Scientist: The target is a putative bacterial toxin-antitoxin system toxin component of the PIN family.

Target sequence: MSDSKRFVIDSNLLISRLLLPDSASARAVRCALACGTLLFSKESLTELGQVLQRPKFDRYLTLPERRHFLLLLHRIGQEVVITRRVQACRDPKDDMILEVALNGQAHAIITGDKDLLVLHPYLGVPILTAAQFLETYGSDAAL

Starting nanobody, numbered sequentially along its chain: DVQLQASGGGSVQAGGSLRLSCVASQNILDFFYMGWYRQVPGSQRERVALIGDKRKEYAGSVEGRFTISRDNAKNSIYLQMNNLKPEDSAVYYCRADGIRDYWGQGTQVTVSS

The two are predicted to dock like this:
Amino acid sequence: MSDSKRFVIDSNLLISRLLLPDSASARAVRCALACGTLLFSKESLTELGQVLQRPKFDRYLTLPERRHFLLLLHRIGQEVVITRRVQACRDPKDDMILEVALNGQAHAIITGDKDLLVLHPYLGVPILTAAQFLETYGSDAAL
Amino acid sequence: DVQLQASGGGSVQAGGSLRLSCVASQNILDFFYMGWYRQVPGSQRERVALIGDKRKEYAGSVEGRFTISRDNAKNSIYLQMNNLKPEDSAVYYCRADGIRDYWGQGTQVTVSS
């Protein structure tokens, strides 16, 4: 089996990995990073950075810790150049996630966003919750 | 790959103290969190304490008695365990939460009545 799957993970799940390290969301993110490569665009990484700057995270993470997370994701992930645009969601931010998946030929999108989940499968790309992802890829019981 | 070496366990009378140490094979600033977990045979592993740059959290059963700390220069975290009780007896595991999840081999703590 190929050792390089490609995944798109929404910002909320990536942040949940940091805030709730024992959660199902955190386990799904760790599994995705162990099984494959995180895809992002300049736009999607910028959006993650903006979300992480919100004051509600100040009690959990310092600003340097948040910048370190972004730098780490940028280093380990794969930047996708967006040449094909879509208008499938009410929120243009959600279209950004679909665009990364299509342009990067993602194997799956992992999200808790119901507006994205109802589009499953989107042009052949599965859209999965953290739990559904773990059912499919979660052979990492050694955690 | 990351190795975590836990030490400092042992046997102690109730009311006593122990200090656990965990040394990481790489710079601990590369982790988002480190922490201590414990496991009693037949039970699931439970979180005892968590530490990041700003954040310290404790399980309710140990709050006020245990203190987690870290020494960045020594790539280590510690758990100072005071006023130990028999129910604190367990294998204590060090955890580092980076890109991947890393666990130490564990150190036994036994508290006798």

All structures and binding effects here are computed predictions rather than measurements.

What verdict would you give the binder's Y33→D?

Colleague: Very unfavourable; predicted binding drops sharply. In CDR1, Y33 rests against target P21 and hydrogen-bonds to the backbone of target L18. Aspartate swaps that ring for a short, charged group, and the variant has no reliable placement.

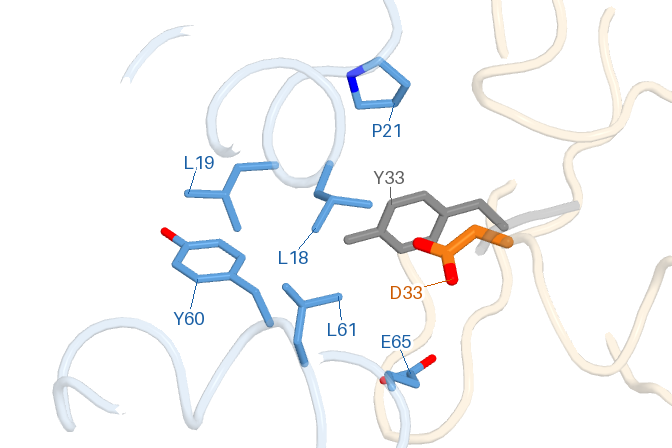
Y33→D near target L18, L19 and P21, with the old side chain gray, the new one orange and target residues blue. In every panel, a dashed line is a polar contact in that particular model; the text goes by what most predictions agree on, which may be fewer bonds.

Scientist: Is G52→D/R55→L in CDR2 likely to be harmful?

Colleague: Yes, severely, with no convincing complex predicted. Binder G52 grazes target E65, so aspartate might be repelled. Binder R55 lies against target Y60 and hydrogen-bonds to the target's L19 backbone, which leucine's side chain cannot do. Either change could be responsible.

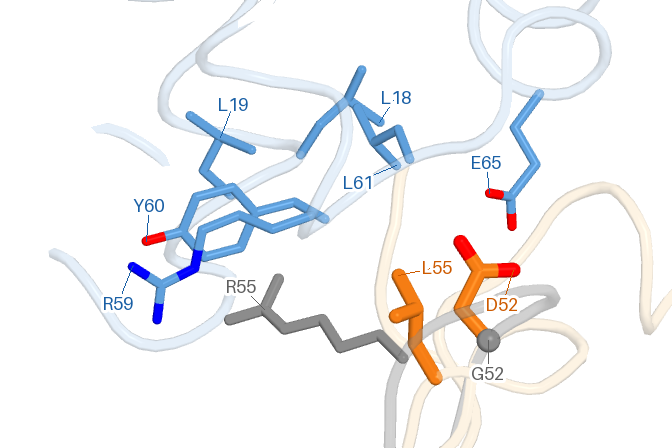
G52→D/R55→L near target L19, Y60 and E65.

Scientist: Say whether D53→K/R55→M/R95→Q hurts or helps.

Colleague: It hurts predicted binding badly, leaving the docking uncertain. Lysine should suit target E65 better than binder D53 does, but the other changes remove R55's hydrogen-bonding group and the salt bridge from CDR3's R95 to target D22.

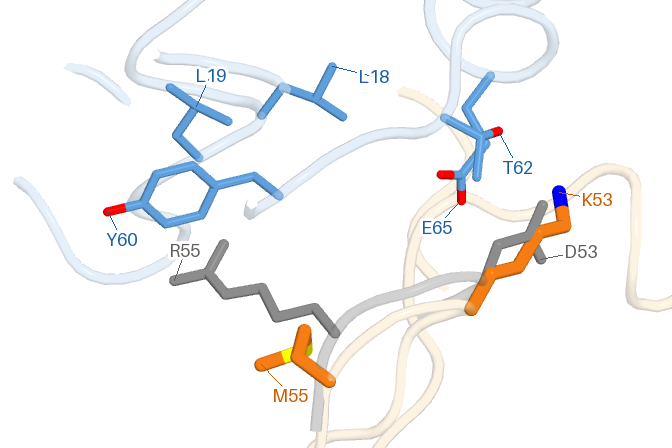
D53→K/R55→M near target L19, Y60 and E65.

Scientist: Tell me whether F32→I/D53→E/I99→R affects binding.

Colleague: It seems to: predicted binding weakens greatly, without a dependable pose. Binder F32 nestles among target L18, H68, F69 and L72, while I99 in CDR3 meets target L33, L72 and I76. Losing a ring and adding charge may spoil this largely hydrophobic contact, and glutamate keeps a negative charge near target E65.

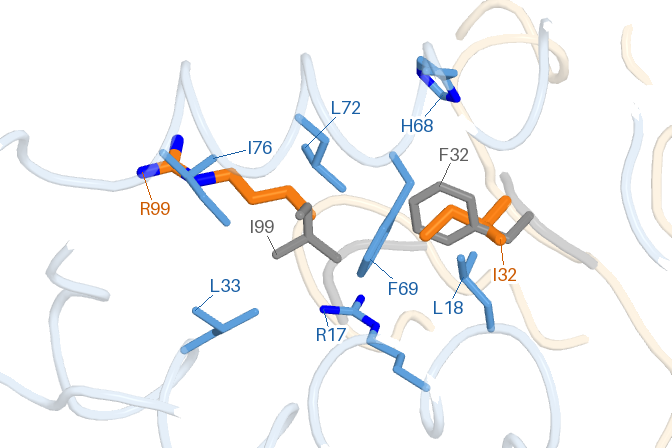
F32→I/I99→R near target L18, F69, L72 and I76.

Scientist: Up, down or flat for Y33→N/R55→Y/I99→V?

Colleague: Far down, by prediction, with no settled arrangement. The binder gives up the ring against target P21, the arginine reaching target L19, and some hydrophobic bulk near target I76. Their effects cannot be separated.

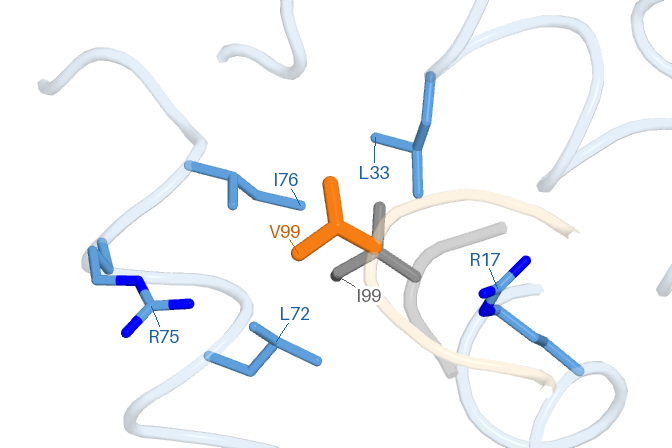
I99→V near target L33, L72 and I76.

Scientist: What is your verdict on F32→Y alone?

Colleague: Strongly unfavourable; predicted binding falls and the pose becomes unreliable. Only a hydroxyl is added, which suggests that the pocket around target L18, F69 and L72 lacks room or a polar partner for it.

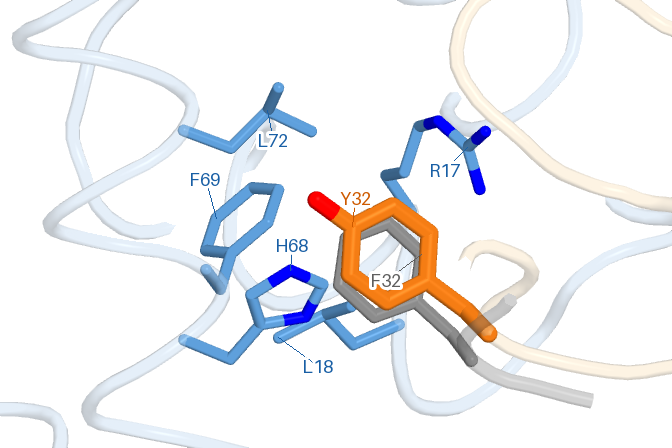
F32→Y among target L18, H68, F69 and L72.

Scientist: Is Y33→M likely to be harmful?

Colleague: Yes, very: the prediction finds no secure fit. Methionine is hydrophobic but flexible, and may be a poor substitute for a flat ring against target P21. It also lacks the hydroxyl for bonding to target L18.

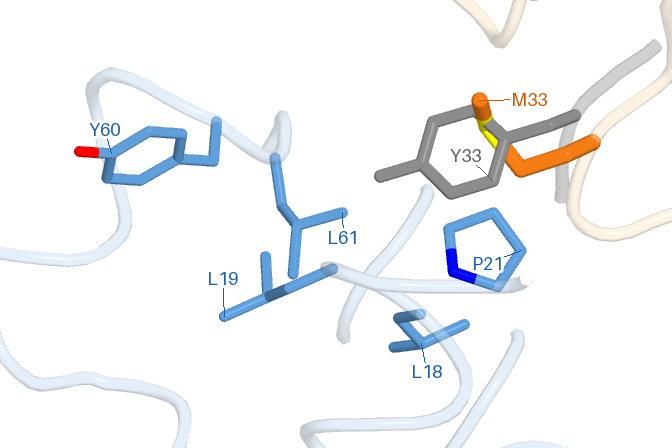
Y33→M near target L18 and P21.

Scientist: Does D30→Y/F32→Y/R55→Y hurt or help?

Colleague: It hurts predicted binding greatly, with no trustworthy pose. Binder D30 in CDR1 only brushes target H68. Since F32→Y is so damaging alone, this tells us little about the other tyrosines.

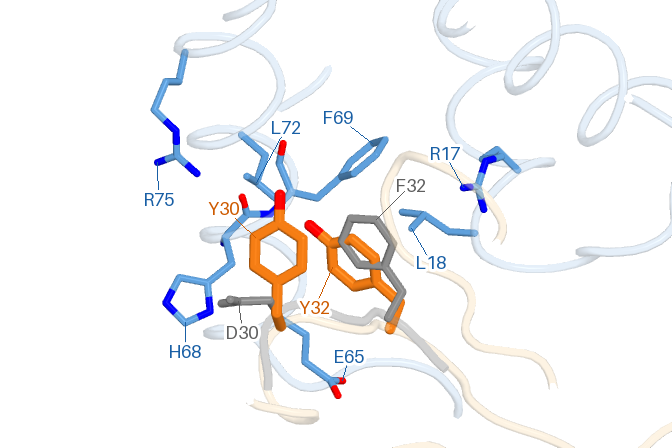
D30→Y/F32→Y near target H68, F69 and L72.

Scientist: Does Y33→P/D53→S/R55→V affect binding?

Colleague: It seems to: predicted binding is much weaker and the placement doubtful. Serine removes a charge clash with target E65, but proline takes away the ring beside target P21, and valine is probably too short to replace arginine along target Y60. The starting design remains the baseline.

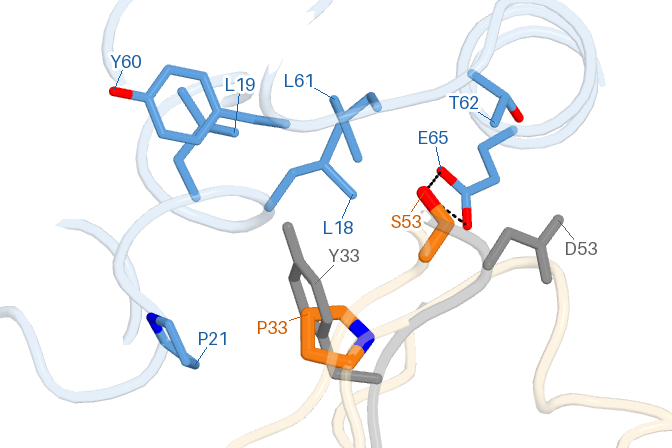
Y33→P/D53→S/R55→V, shown at binder positions 33 and 53 near target P21 and E65.

Scientist: Up, down or flat for Y33→F?

Colleague: Up, in the prediction, so this becomes the baseline. Phenylalanine keeps the contact with target P21 and drops the hydrogen bond to target L18, whose backbone now bonds to binder R55. Binder I99 gains target F69 but loses I76, and binder G98 loses its backbone bond to target R17. Given the other replacements, I infer that the ring matters more than the hydroxyl.

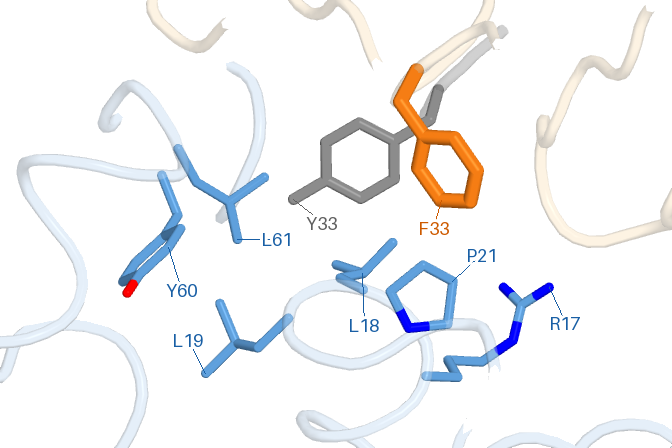
Y33→F near target L18, L19 and P21.

Scientist: What verdict would you give D53→T/G98→R?

Colleague: Favourable; predicted binding goes up, and both changes join the baseline. Threonine replaces charge repulsion with a hydrogen bond to target E65. In CDR3, where glycine had no steady contact, arginine leans on target L72, despite nearing the positive target R75. Binder I99 also regains target I76. Either change, or both, could supply the gain.

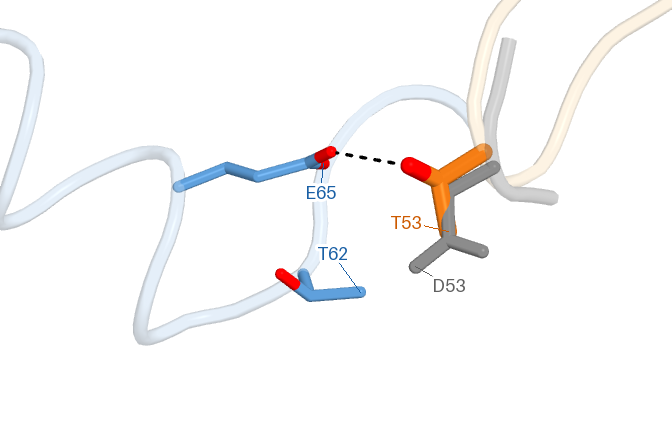
D53→T near target T62 and E65.

Scientist: Is K54→Y/I99→V likely to be harmful?

Colleague: Yes, predicted binding suffers heavily and no clear pose emerges. In CDR2, K54 hydrogen-bonds to the target's D58 backbone and touches target T62, which a rigid ring may not manage. Valine may underfill the space I99 occupies among target F69, L72, L73 and I76.

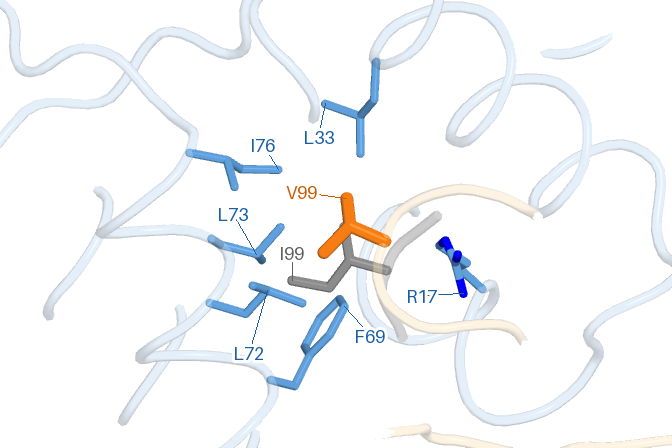
I99→V near target F69, L72, L73 and I76.

Scientist: Say whether R98→L/I99→K hurts or helps.

Colleague: It hurts predicted binding a great deal, leaving the complex ill-defined. Leucine could suit target L72 and removes a charge near target R75, so I suspect the lysine, aimed at a hydrophobic patch. Neither change is isolated, though.

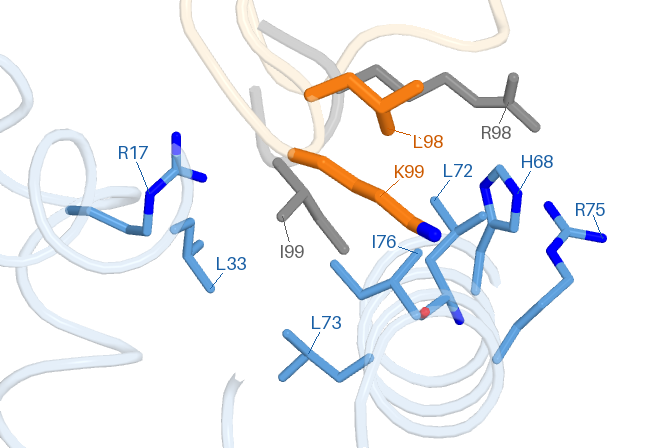
R98→L/I99→K near target L72, R75 and I76.

Scientist: Tell me whether T53→F/K54→T/I99→K affects binding.

Colleague: It seems to: predicted binding weakens, and the binder shifts. Its F53 meets target P64, E65 and H68, and T54 bonds to target T62 and E65 instead of D58. Its K99 touches target L33 and I76, leaving F69, L72 and L73. Despite new CDR1 contacts, binder F32 loses target L18 and H68, and R55 loses its bond to target L19. Those losses may outweigh the gains, and the baseline stays.

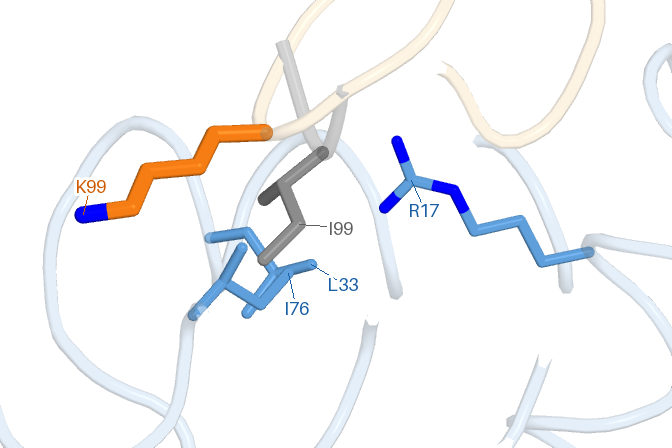
I99→K near target R17, L33 and I76, with the old binder laid onto the new pose.

Scientist: Up, down or flat for I99→L/R100→Q/D101→H in CDR3?

Colleague: Predicted binding is up, and all three enter the baseline. Leucine keeps target F69, L72 and I76 and the backbone bond to target R17, though not L73. Glutamine bonds to the target's R30 backbone, where arginine bonded to L33's. Histidine trades a salt bridge with target R30 for a hydrogen bond. Binder R98 gains a backbone bond to target R17, while R55 loses its bond to target L18. The loop may fit better overall, but no single change earns the credit.

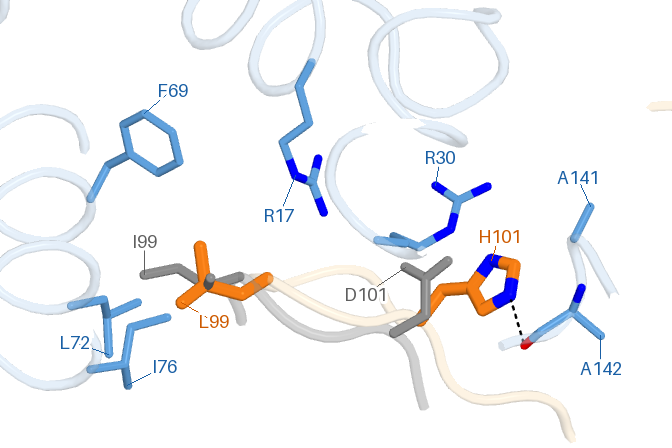
I99→L/D101→H near target R17, R30, F69, L72 and I76.

Scientist: What is your verdict on L50→A/K54→F/R55→W?

Colleague: Very unfavourable; predicted binding falls, with no credible docking. Alanine shortens CDR2's L50, which touches target P21. Binder K54 runs along target D58 to T62, and both it and R55 bond to target backbone. Bulky rings may be unable to reproduce that reach and bonding.

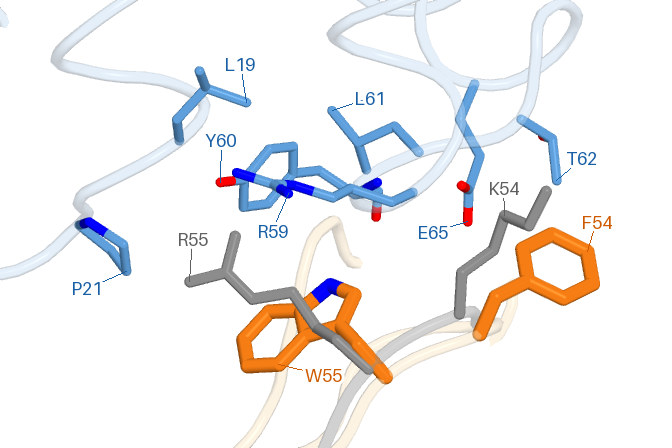
K54→F/R55→W near target L19, Y60 and T62.

Scientist: Is R98→T/Q100→Y/H101→D likely to be harmful?

Colleague: Yes, predicted binding is weaker. Threonine keeps the backbone bond to target R17 but loses target L72. Tyrosine leaves target R30 for L33 and I76. Aspartate restores the salt bridge to target R30, and binder R55 bonds to target L18 again, but these apparently do not compensate. The baseline stands.

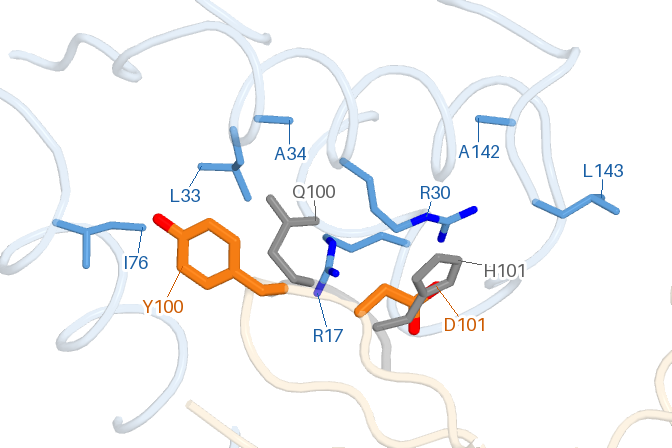
Q100→Y/H101→D near target R30, L33 and I76.

Scientist: Which design is best overall, and what does this target want?

Colleague: The best carries Y33→F/D53→T/G98→R/I99→L/R100→Q/D101→H. It is predicted to bind far better than the start, with a confidently modelled interface.

Final sequence: DVQLQASGGGSVQAGGSLRLSCVASQNILDFFFMGWYRQVPGSQRERVALIGTKRKEYAGSVEGRFTISRDNAKNSIYLQMNNLKPEDSAVYYCRADRLQHYWGQGTQVTVSS

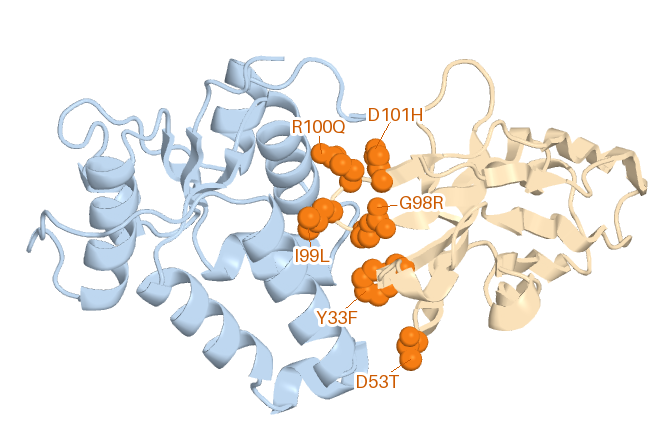
The final complex, with the target pale blue, the binder pale orange and changed side chains as orange spheres.

The predictions favor hydrophobic binder side chains against the target's helices: F32 by L18, F69 and L72, and L99 by F69, L72 and I76. Against target P21, they favor phenylalanine at binder position 33. The evidence for both rings is the firmest, because it comes from single changes.

Around them, the favored design offers polar partners. Binder T53 bonds to target E65, and the long K54 and R55 reach the target's D58 and L19 backbones. Binder Y37, R47 and R95 hold target D22, while D97 pairs with target R17, although Y37, R47 and D97 are never varied. Binder R98 lies against target L72, and Q100 and H101 bond to target R30.

On the binder, the predictions argue against a hydroxyl on the ring at 32 or a nonaromatic residue at 33. Less certainly, since these changes only come in combinations, they discourage charge or a smaller side chain at 99, and replacing K54 or R55.